Student: The target is a DUF3168 domain-containing protein: MWVTAEPLLYYKVINNLVQNPITDRLVGGRVFDCVQKDVAYPYIVVGESNVTESERSPGMRETIGITFHVYSQYENGAEARELLKYLNYACRQHLEFRDYEIDWIKKDNSQVFTDIDQFTKHGVLRLLYRVRHKTLQEGV

The starting design is an 89-residue minibinder: MKLELKNAFHIERKGKKVLLLILSDEENNVYFVLSSLDKKGEVEADILKAHEDPEEETPQEVKLTEEERKKVLEFIQKNIDEIKKKLKQ

Backbone model:
């Protein structure tokens, strides 16, 4: 029976993001895991994740998608685009786990658009993490 | 050292309005500058230098020398009009 890597990956990514010095310069530690109210711009929300299991020999693999949101009130999309660029880098760094290995990471989608309020620029980045469960000695 | 202004943003830090300036040089270095442009006060700048390897390595913080710091501050002062233009985009 396999335990998904999603909880460990999700919070490791958040922790790495908070500790990243370039990200800190851009958002001043404003990295959240839920929708925010009355928070200074710009800021990042690490959104929902999903898990897709793929049973392949040898061992179990899963694909974990994580969606990241950036919010900016700059007059155009330049700030949001800069945030997405460096977010993409910061969310790929040093993801080492005892029971899991990352085979690859890729960008699934990114975009910048203006929110319903007509002033907030909303950037979205979705990353896919292909995770292999390290082979346990069989017959445990 | 030849600097280029990539972006300039107004941001808020600790209830104060400051500028975030993003500069680059010809050696794949990027400078993230937090600055207060107070016309009457001394501008304080906090500068982070990072190297962006074009071969897709993650940007890494590198040491900023005092000579480089002086050149960044000089660039900002000489290019105020360009910075104001970027702040309006």
């Amino acid at each position: 029976m396999w335990v998904t890597a999603e909880p460990l990956l999700y919070y490791k990514v958040i922790n790495n993001l908070v500790q990243n010095p370039i990200t800190d310069r851009l958002v001043g530690g404003r990295v959240f895991d839920c929708v925010q109210k009355d928070v200074a711009y710009p800021y990042i929300v690490v959104g929902e994740s999903n898990v897709t299991e793929s049973e392949r020999s040898p061992g179990m693999r899963e694909t974990i998608g994580i969606t990241f949101h950036v919010y900016s009130q700059y007059e155009n999309g330049a700030e949001a685009r800069e945030l997405l660029k460096y977010l993409n880098y910061a969310c790929r760094q040093h993801l080492e786990f005892r029971d899991y290995e990352i085979d690859w990471i890729k960008k699934d989608n990114s975009q910048v658009f203006t929110d319903i309020d007509q002033f907030t620029k909303h950037g979205v980045l979705r990353l896919l993490y292909r995770v292999r469960h390290k082979t346990l000695q069989e017959g445990v | 050292m030849k600097l280029e202004l990539k972006n300039a943003f107004h941001i808020e830090r600790k209830g104060k309005k400051v500028l975030l300036l993003i500069l680059s040089d010809e050696e794949n270095n990027v400078y993230f500058v937090l600055s207060s442009l107070d016309k009457k006060g001394e501008v304080e700048a906090d500068i982070l230098k990072a190297h962006e390897d074009p071969e897709e390595e993650t940007p890494q913080e590198v040491k900023l020398t005092e000579e480089e710091r002086k050149k960044v501050l000089e660039f900002i002062q000489k290019n105020i009009d360009e910075i104001k233009k970027k702040l309006k985009q």

How does it sit?

Tutor: Every structure and outcome here is computed, with no assay behind it. The binder lays its strands across target helices and loops. Binder F9 rests against target Y74, A78, E79 and E82, while binder D46 forms a salt bridge with target R25.

Student: Binder E52, on strand 4, makes a salt bridge with target K85 and both touches and hydrogen-bonds to target Y86. Is the E52T variant likely to gain or lose affinity?

Tutor: Likely neither, so the starting design remains the incumbent, the best so far. Threonine makes no lasting contact, but binder P59 and E61 pick up target I22 and P21, respectively, which may compensate.

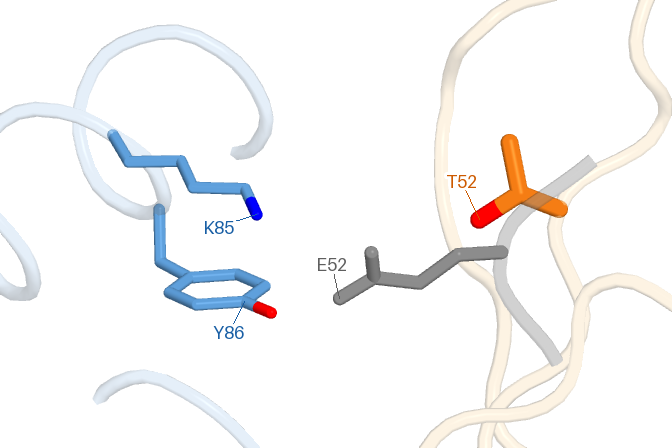
E52T beside target K85 and Y86, with the old side chain gray, the new one orange and target residues blue. Only one of the repeated predictions is pictured each time, with dashes for its possible hydrogen bonds; only those that persist from model to model count as bonds in the text.

Student: Binder F32, on strand 3, lies against target I22 and Y86. How would you classify binding with F32G?

Tutor: Sharply decreased, in the prediction. The binder can't be placed reliably, probably because glycine removes the ring that fills this hydrophobic patch.

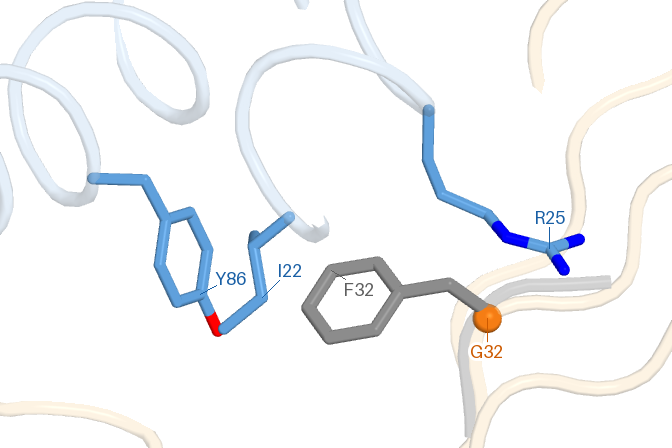
F32G laid onto the earlier design's pose, with target I22, R25 and Y86.

Student: Does it bind better with F32N, replacing that same ring?

Tutor: No, it's predicted to be far worse, again without a dependable pose. A small polar amide seems a poor substitute here.

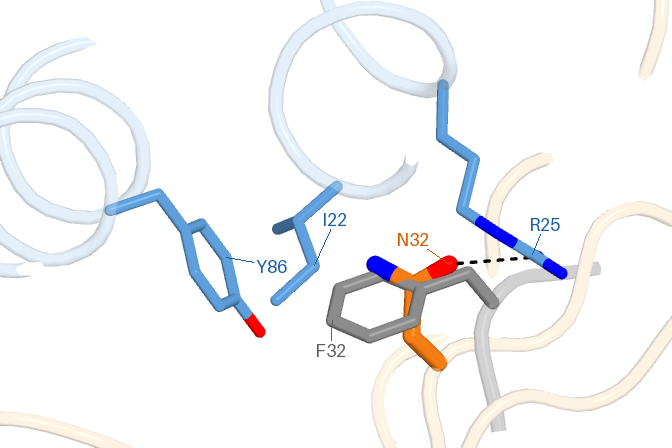
F32N with target I22, R25 and Y86.

Student: What's the effect of F32M at that patch?

Tutor: Negative, as modelled, though less severely. Methionine keeps target I22 and Y86, and both it and binder L20 reach target R25. Hydrophobic bulk apparently preserves the pose, while the flat ring fits better. F32 stays.

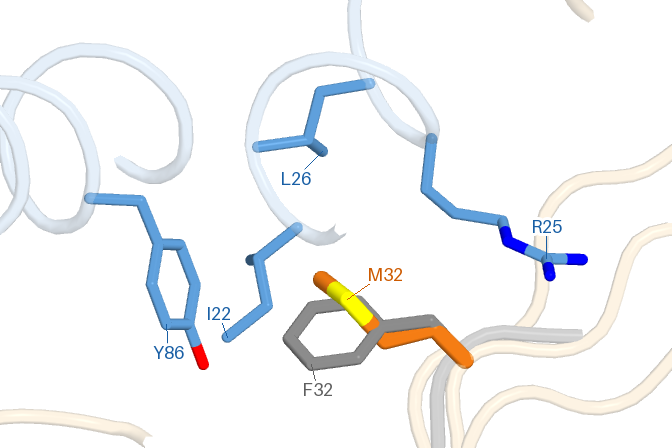
F32M with target I22, R25, L26 and Y86.

Student: Binder E12, on strand 1, touches target A40 and has a backbone hydrogen bond to target R30. Would E12R hurt?

Tutor: No, likely no real effect. Both contacts survive, though binder A8 loses its backbone bond to target Y74. Charge seems unimportant here.

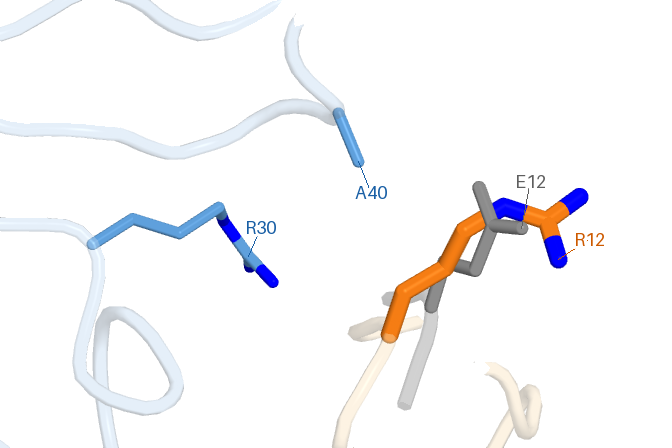
E12R with target R30 and A40.

Student: Binder R13, next along, leans on target G28. Should R13D count as a gain of binding?

Tutor: No, predicted binding is neutral. Aspartate finds no steady partner, while binder P59 gains target I22. That glycine contact looks dispensable in this design.

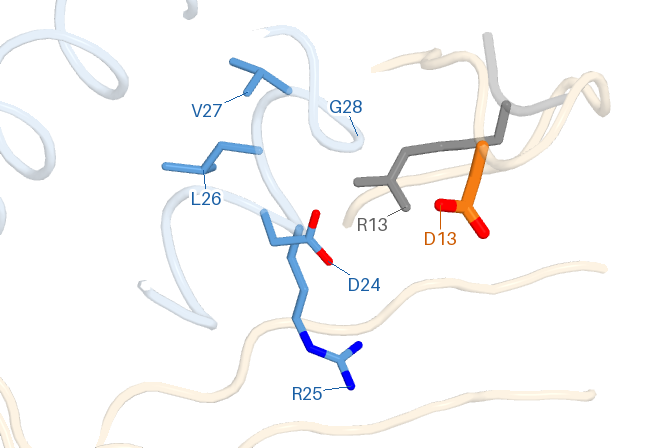
R13D with target residues D24 through G28.

Student: Back at binder E12, by target R30 and A40, is E12P likely to gain or lose affinity?

Tutor: Likely to gain, and it becomes the incumbent. Proline keeps both contacts and also nestles against target R30, while binder L20 gains target R25. Binder R13 leaves target G28, and binder A8 and D46 lose their backbone bonds to target Y74 and R25. Since arginine makes little difference here, the ring's shape or stiffness may be what helps.

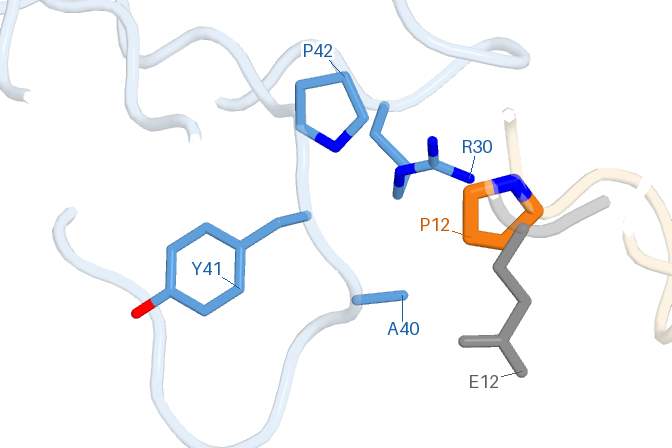
E12P with target R30, A40, Y41 and P42.

Student: Binder R13 now forms a salt bridge with target D24 and hydrogen-bonds to its backbone. How would you classify R13L?

Tutor: Computed binding is greatly decreased, with no trustworthy pose. Leucine's side chain can make neither interaction. Aspartate is tolerated before E12P, so the arginine may matter only in this newer arrangement, or leucine may be especially unsuitable.

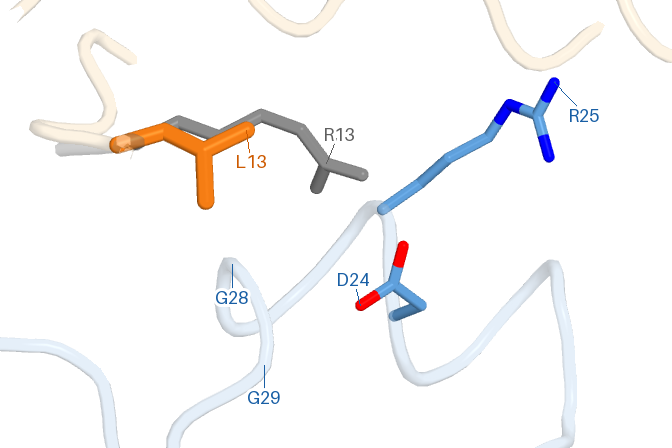
R13L laid onto the earlier design's pose, with target D24, R25, G28 and G29.

Student: Binder E57, on strand 5, only grazes target Y89. Is binding better with E57L?

Tutor: No, it's expected to be about the same. Leucine skims target Y89 and R92, probably burying too little surface to help.

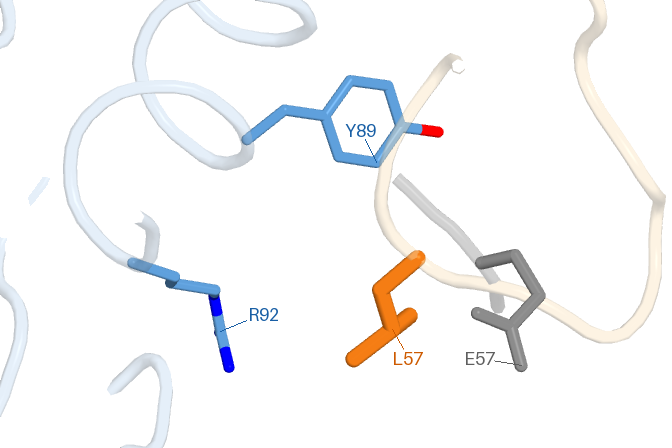
E57L with target Y89 and R92.

Student: Binder P59, on that strand, sits against target I22, Y86 and Y89. What's the effect of P59R?

Tutor: Strongly negative, by prediction. No convincing pose emerges. A long, charged side chain plausibly crowds this largely hydrophobic spot.

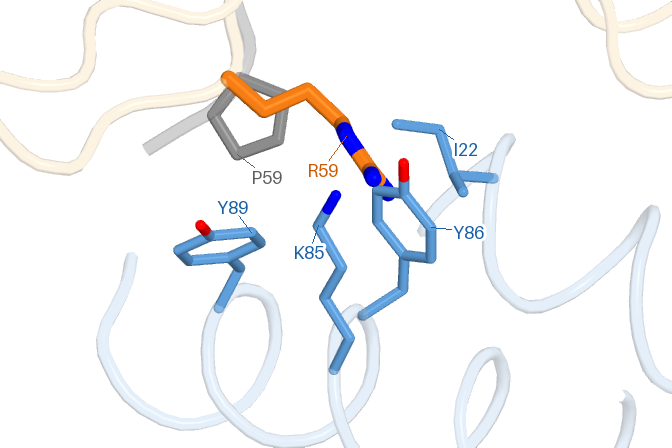
P59R laid onto the earlier design's pose, with target I22, K85, Y86 and Y89.

Student: Would P59A, at the same spot, hurt?

Tutor: No, it's predicted to help, and the incumbent becomes E12P/P59A. Alanine keeps only target Y89 of those partners but adds a backbone hydrogen bond to target Q93. Binder P12 gains target Y41, and binder F32 now touches target R25 and makes a backbone bond to it, as binder L20 lets it go. A small residue without proline's constraint may let the strands settle better.

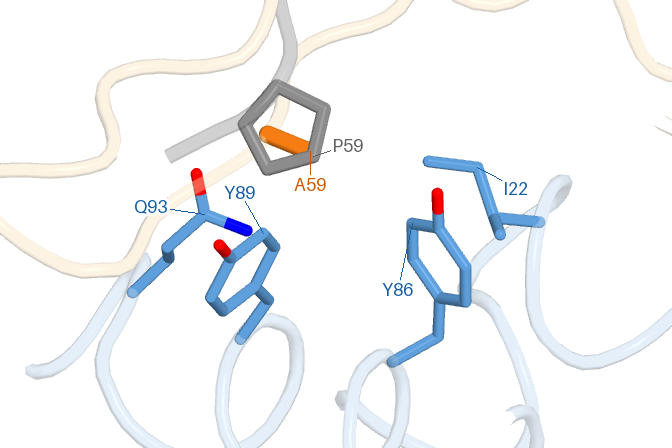
P59A with target I22, Y86, Y89 and Q93.

Student: Binder E61, also on strand 5, contacts target P21. Is E61D likely to gain or lose affinity?

Tutor: Predicted affinity holds. The shorter acid keeps that contact, so length seems to matter little. Binder L48 gains target I22 without evident benefit.

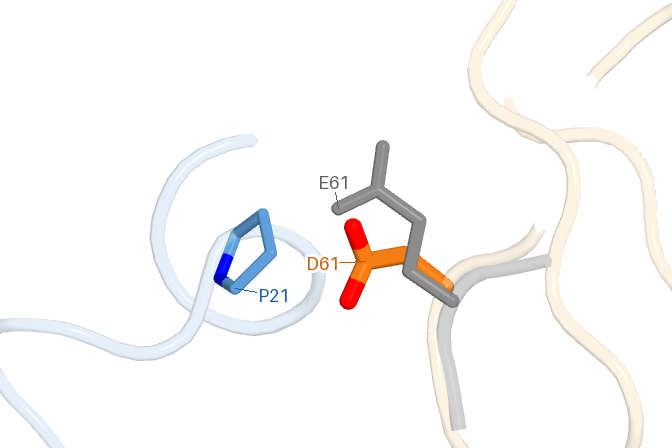
E61D with target P21.

Student: Binder K88, in the helix, just brushes target E75. How would you classify K88N?

Tutor: Modelled binding is unchanged. Asparagine is equally marginal, suggesting the opposite charges contribute little.

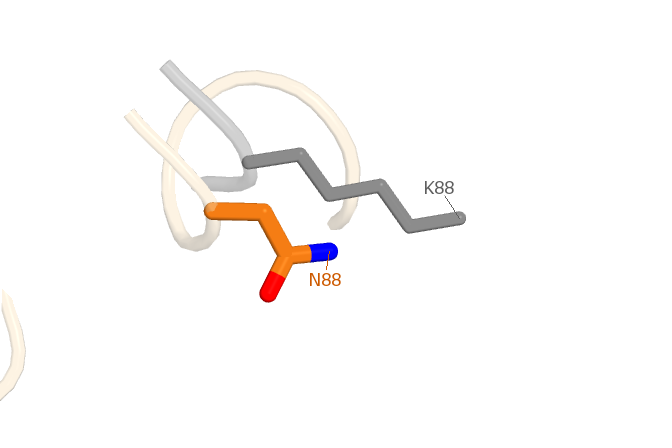
K88N, with no target residue close enough to draw.

Student: Binder I47, on strand 4, hardly reaches target R25. Is binding better with I47Y?

Tutor: No, it's computed to be similar, and tyrosine hardly reaches it either. Binder I11 and L20 gain target L26 and R25, while binder N7 and F32 lose target E82 and R25, respectively. These shifts may cancel.

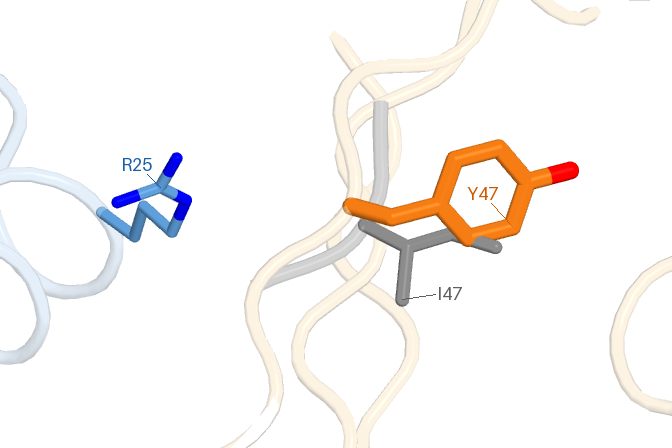
I47Y with target R25.

Student: Binder P54, in a loop, has a glancing contact with target Y89. What's the effect of P54A?

Tutor: Neutral, as predicted. Alanine stays peripheral, and binder E57 loses a salt bridge it has in the incumbent with target K107, apparently at little cost.

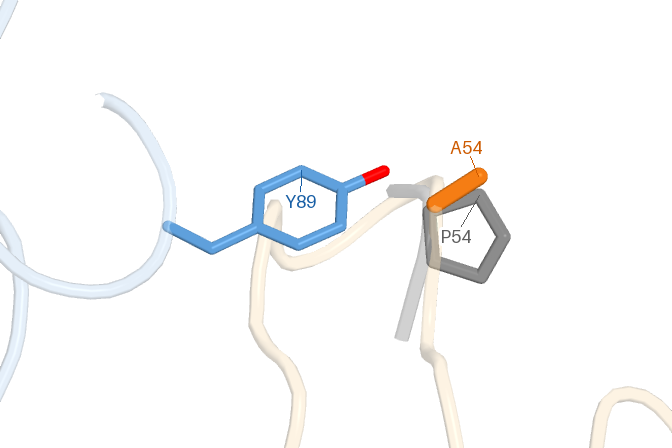
P54A with target Y89.

Student: Binder L34, on strand 3, lies against target R25. Would L34D hurt?

Tutor: No, it's expected to help, and it joins the incumbent. Aspartate keeps the contact and adds a salt bridge to target R25, which binder R13 and L20 now touch too. Binder I11 gains target L26. Binder R13 and E57 lose their salt bridges to target D24 and K107, and binder I22 leaves target E82. Pairing the arginine's charge probably outweighs those losses.

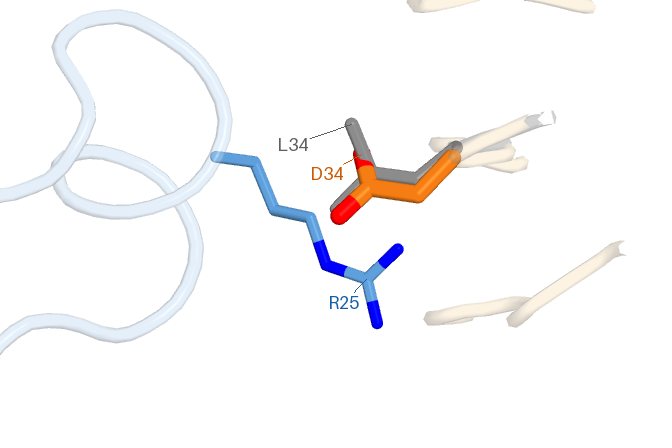
L34D with target R25.

Student: Binder I11, on strand 1, touches target L26 and P42. Should I11V count as a gain?

Tutor: No, predicted binding is neutral. Valine keeps target L26 and trades target P42 for V27, while binder P12 loses target A40. Either branched hydrophobic side chain seems adequate.

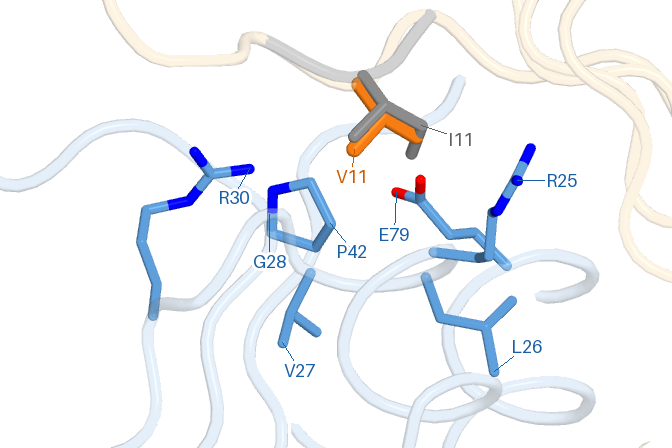
I11V with nearby target residues, including L26, V27 and P42.

Student: Binder Q60, on strand 5, lightly brushes target I22 and Q93. Is Q60H likely to gain or lose affinity?

Tutor: Likely neither. Histidine's contacts are just as faint, which may explain it, and binder E61 loses target P21 without apparent penalty.

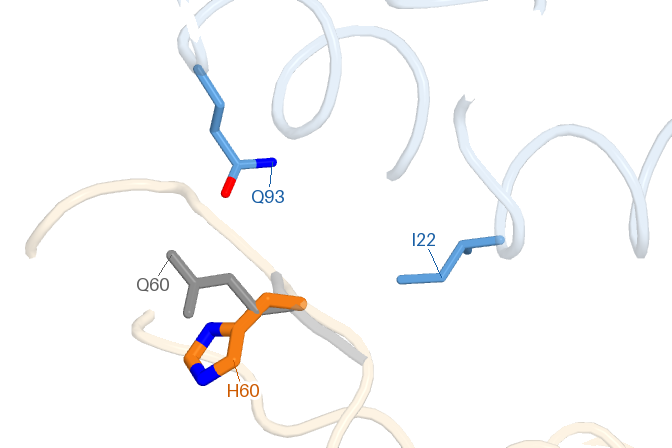
Q60H with target I22 and Q93.

Student: Which design comes out best?

Tutor: E12P/L34D/P59A, predicted to bind far better than the start, with a confidently modelled interface: MKLELKNAFHIPRKGKKVLLLILSDEENNVYFVDSSLDKKGEVEADILKAHEDPEEETAQEVKLTEEERKKVLEFIQKNIDEIKKKLKQ

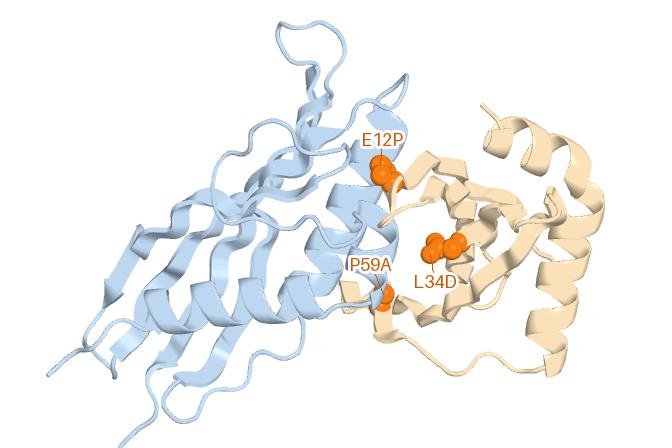
The final complex, target pale blue and binder pale orange, with the side chains of E12P/L34D/P59A as orange spheres.

Student: So what does this target want from a binder?

Tutor: The predictions favor an aromatic ring at binder position 32 against target I22 and Y86, and an acid at binder 34 joining D46 around target R25. They favor proline at binder 12 beside target R30 and, in that setting, arginine at binder 13, bonding to the backbone of target D24 and R25. Binder 59 does best as a small alanine near target Y89 and Q93, and binder 11 takes isoleucine or valine. Binder F9 and L48 also line the interface, though no replacement tests them.

They disfavor glycine or asparagine at binder 32, and methionine less severely, along with leucine at 13 and arginine at 59. Replacements at positions that merely graze the target are expected to change little.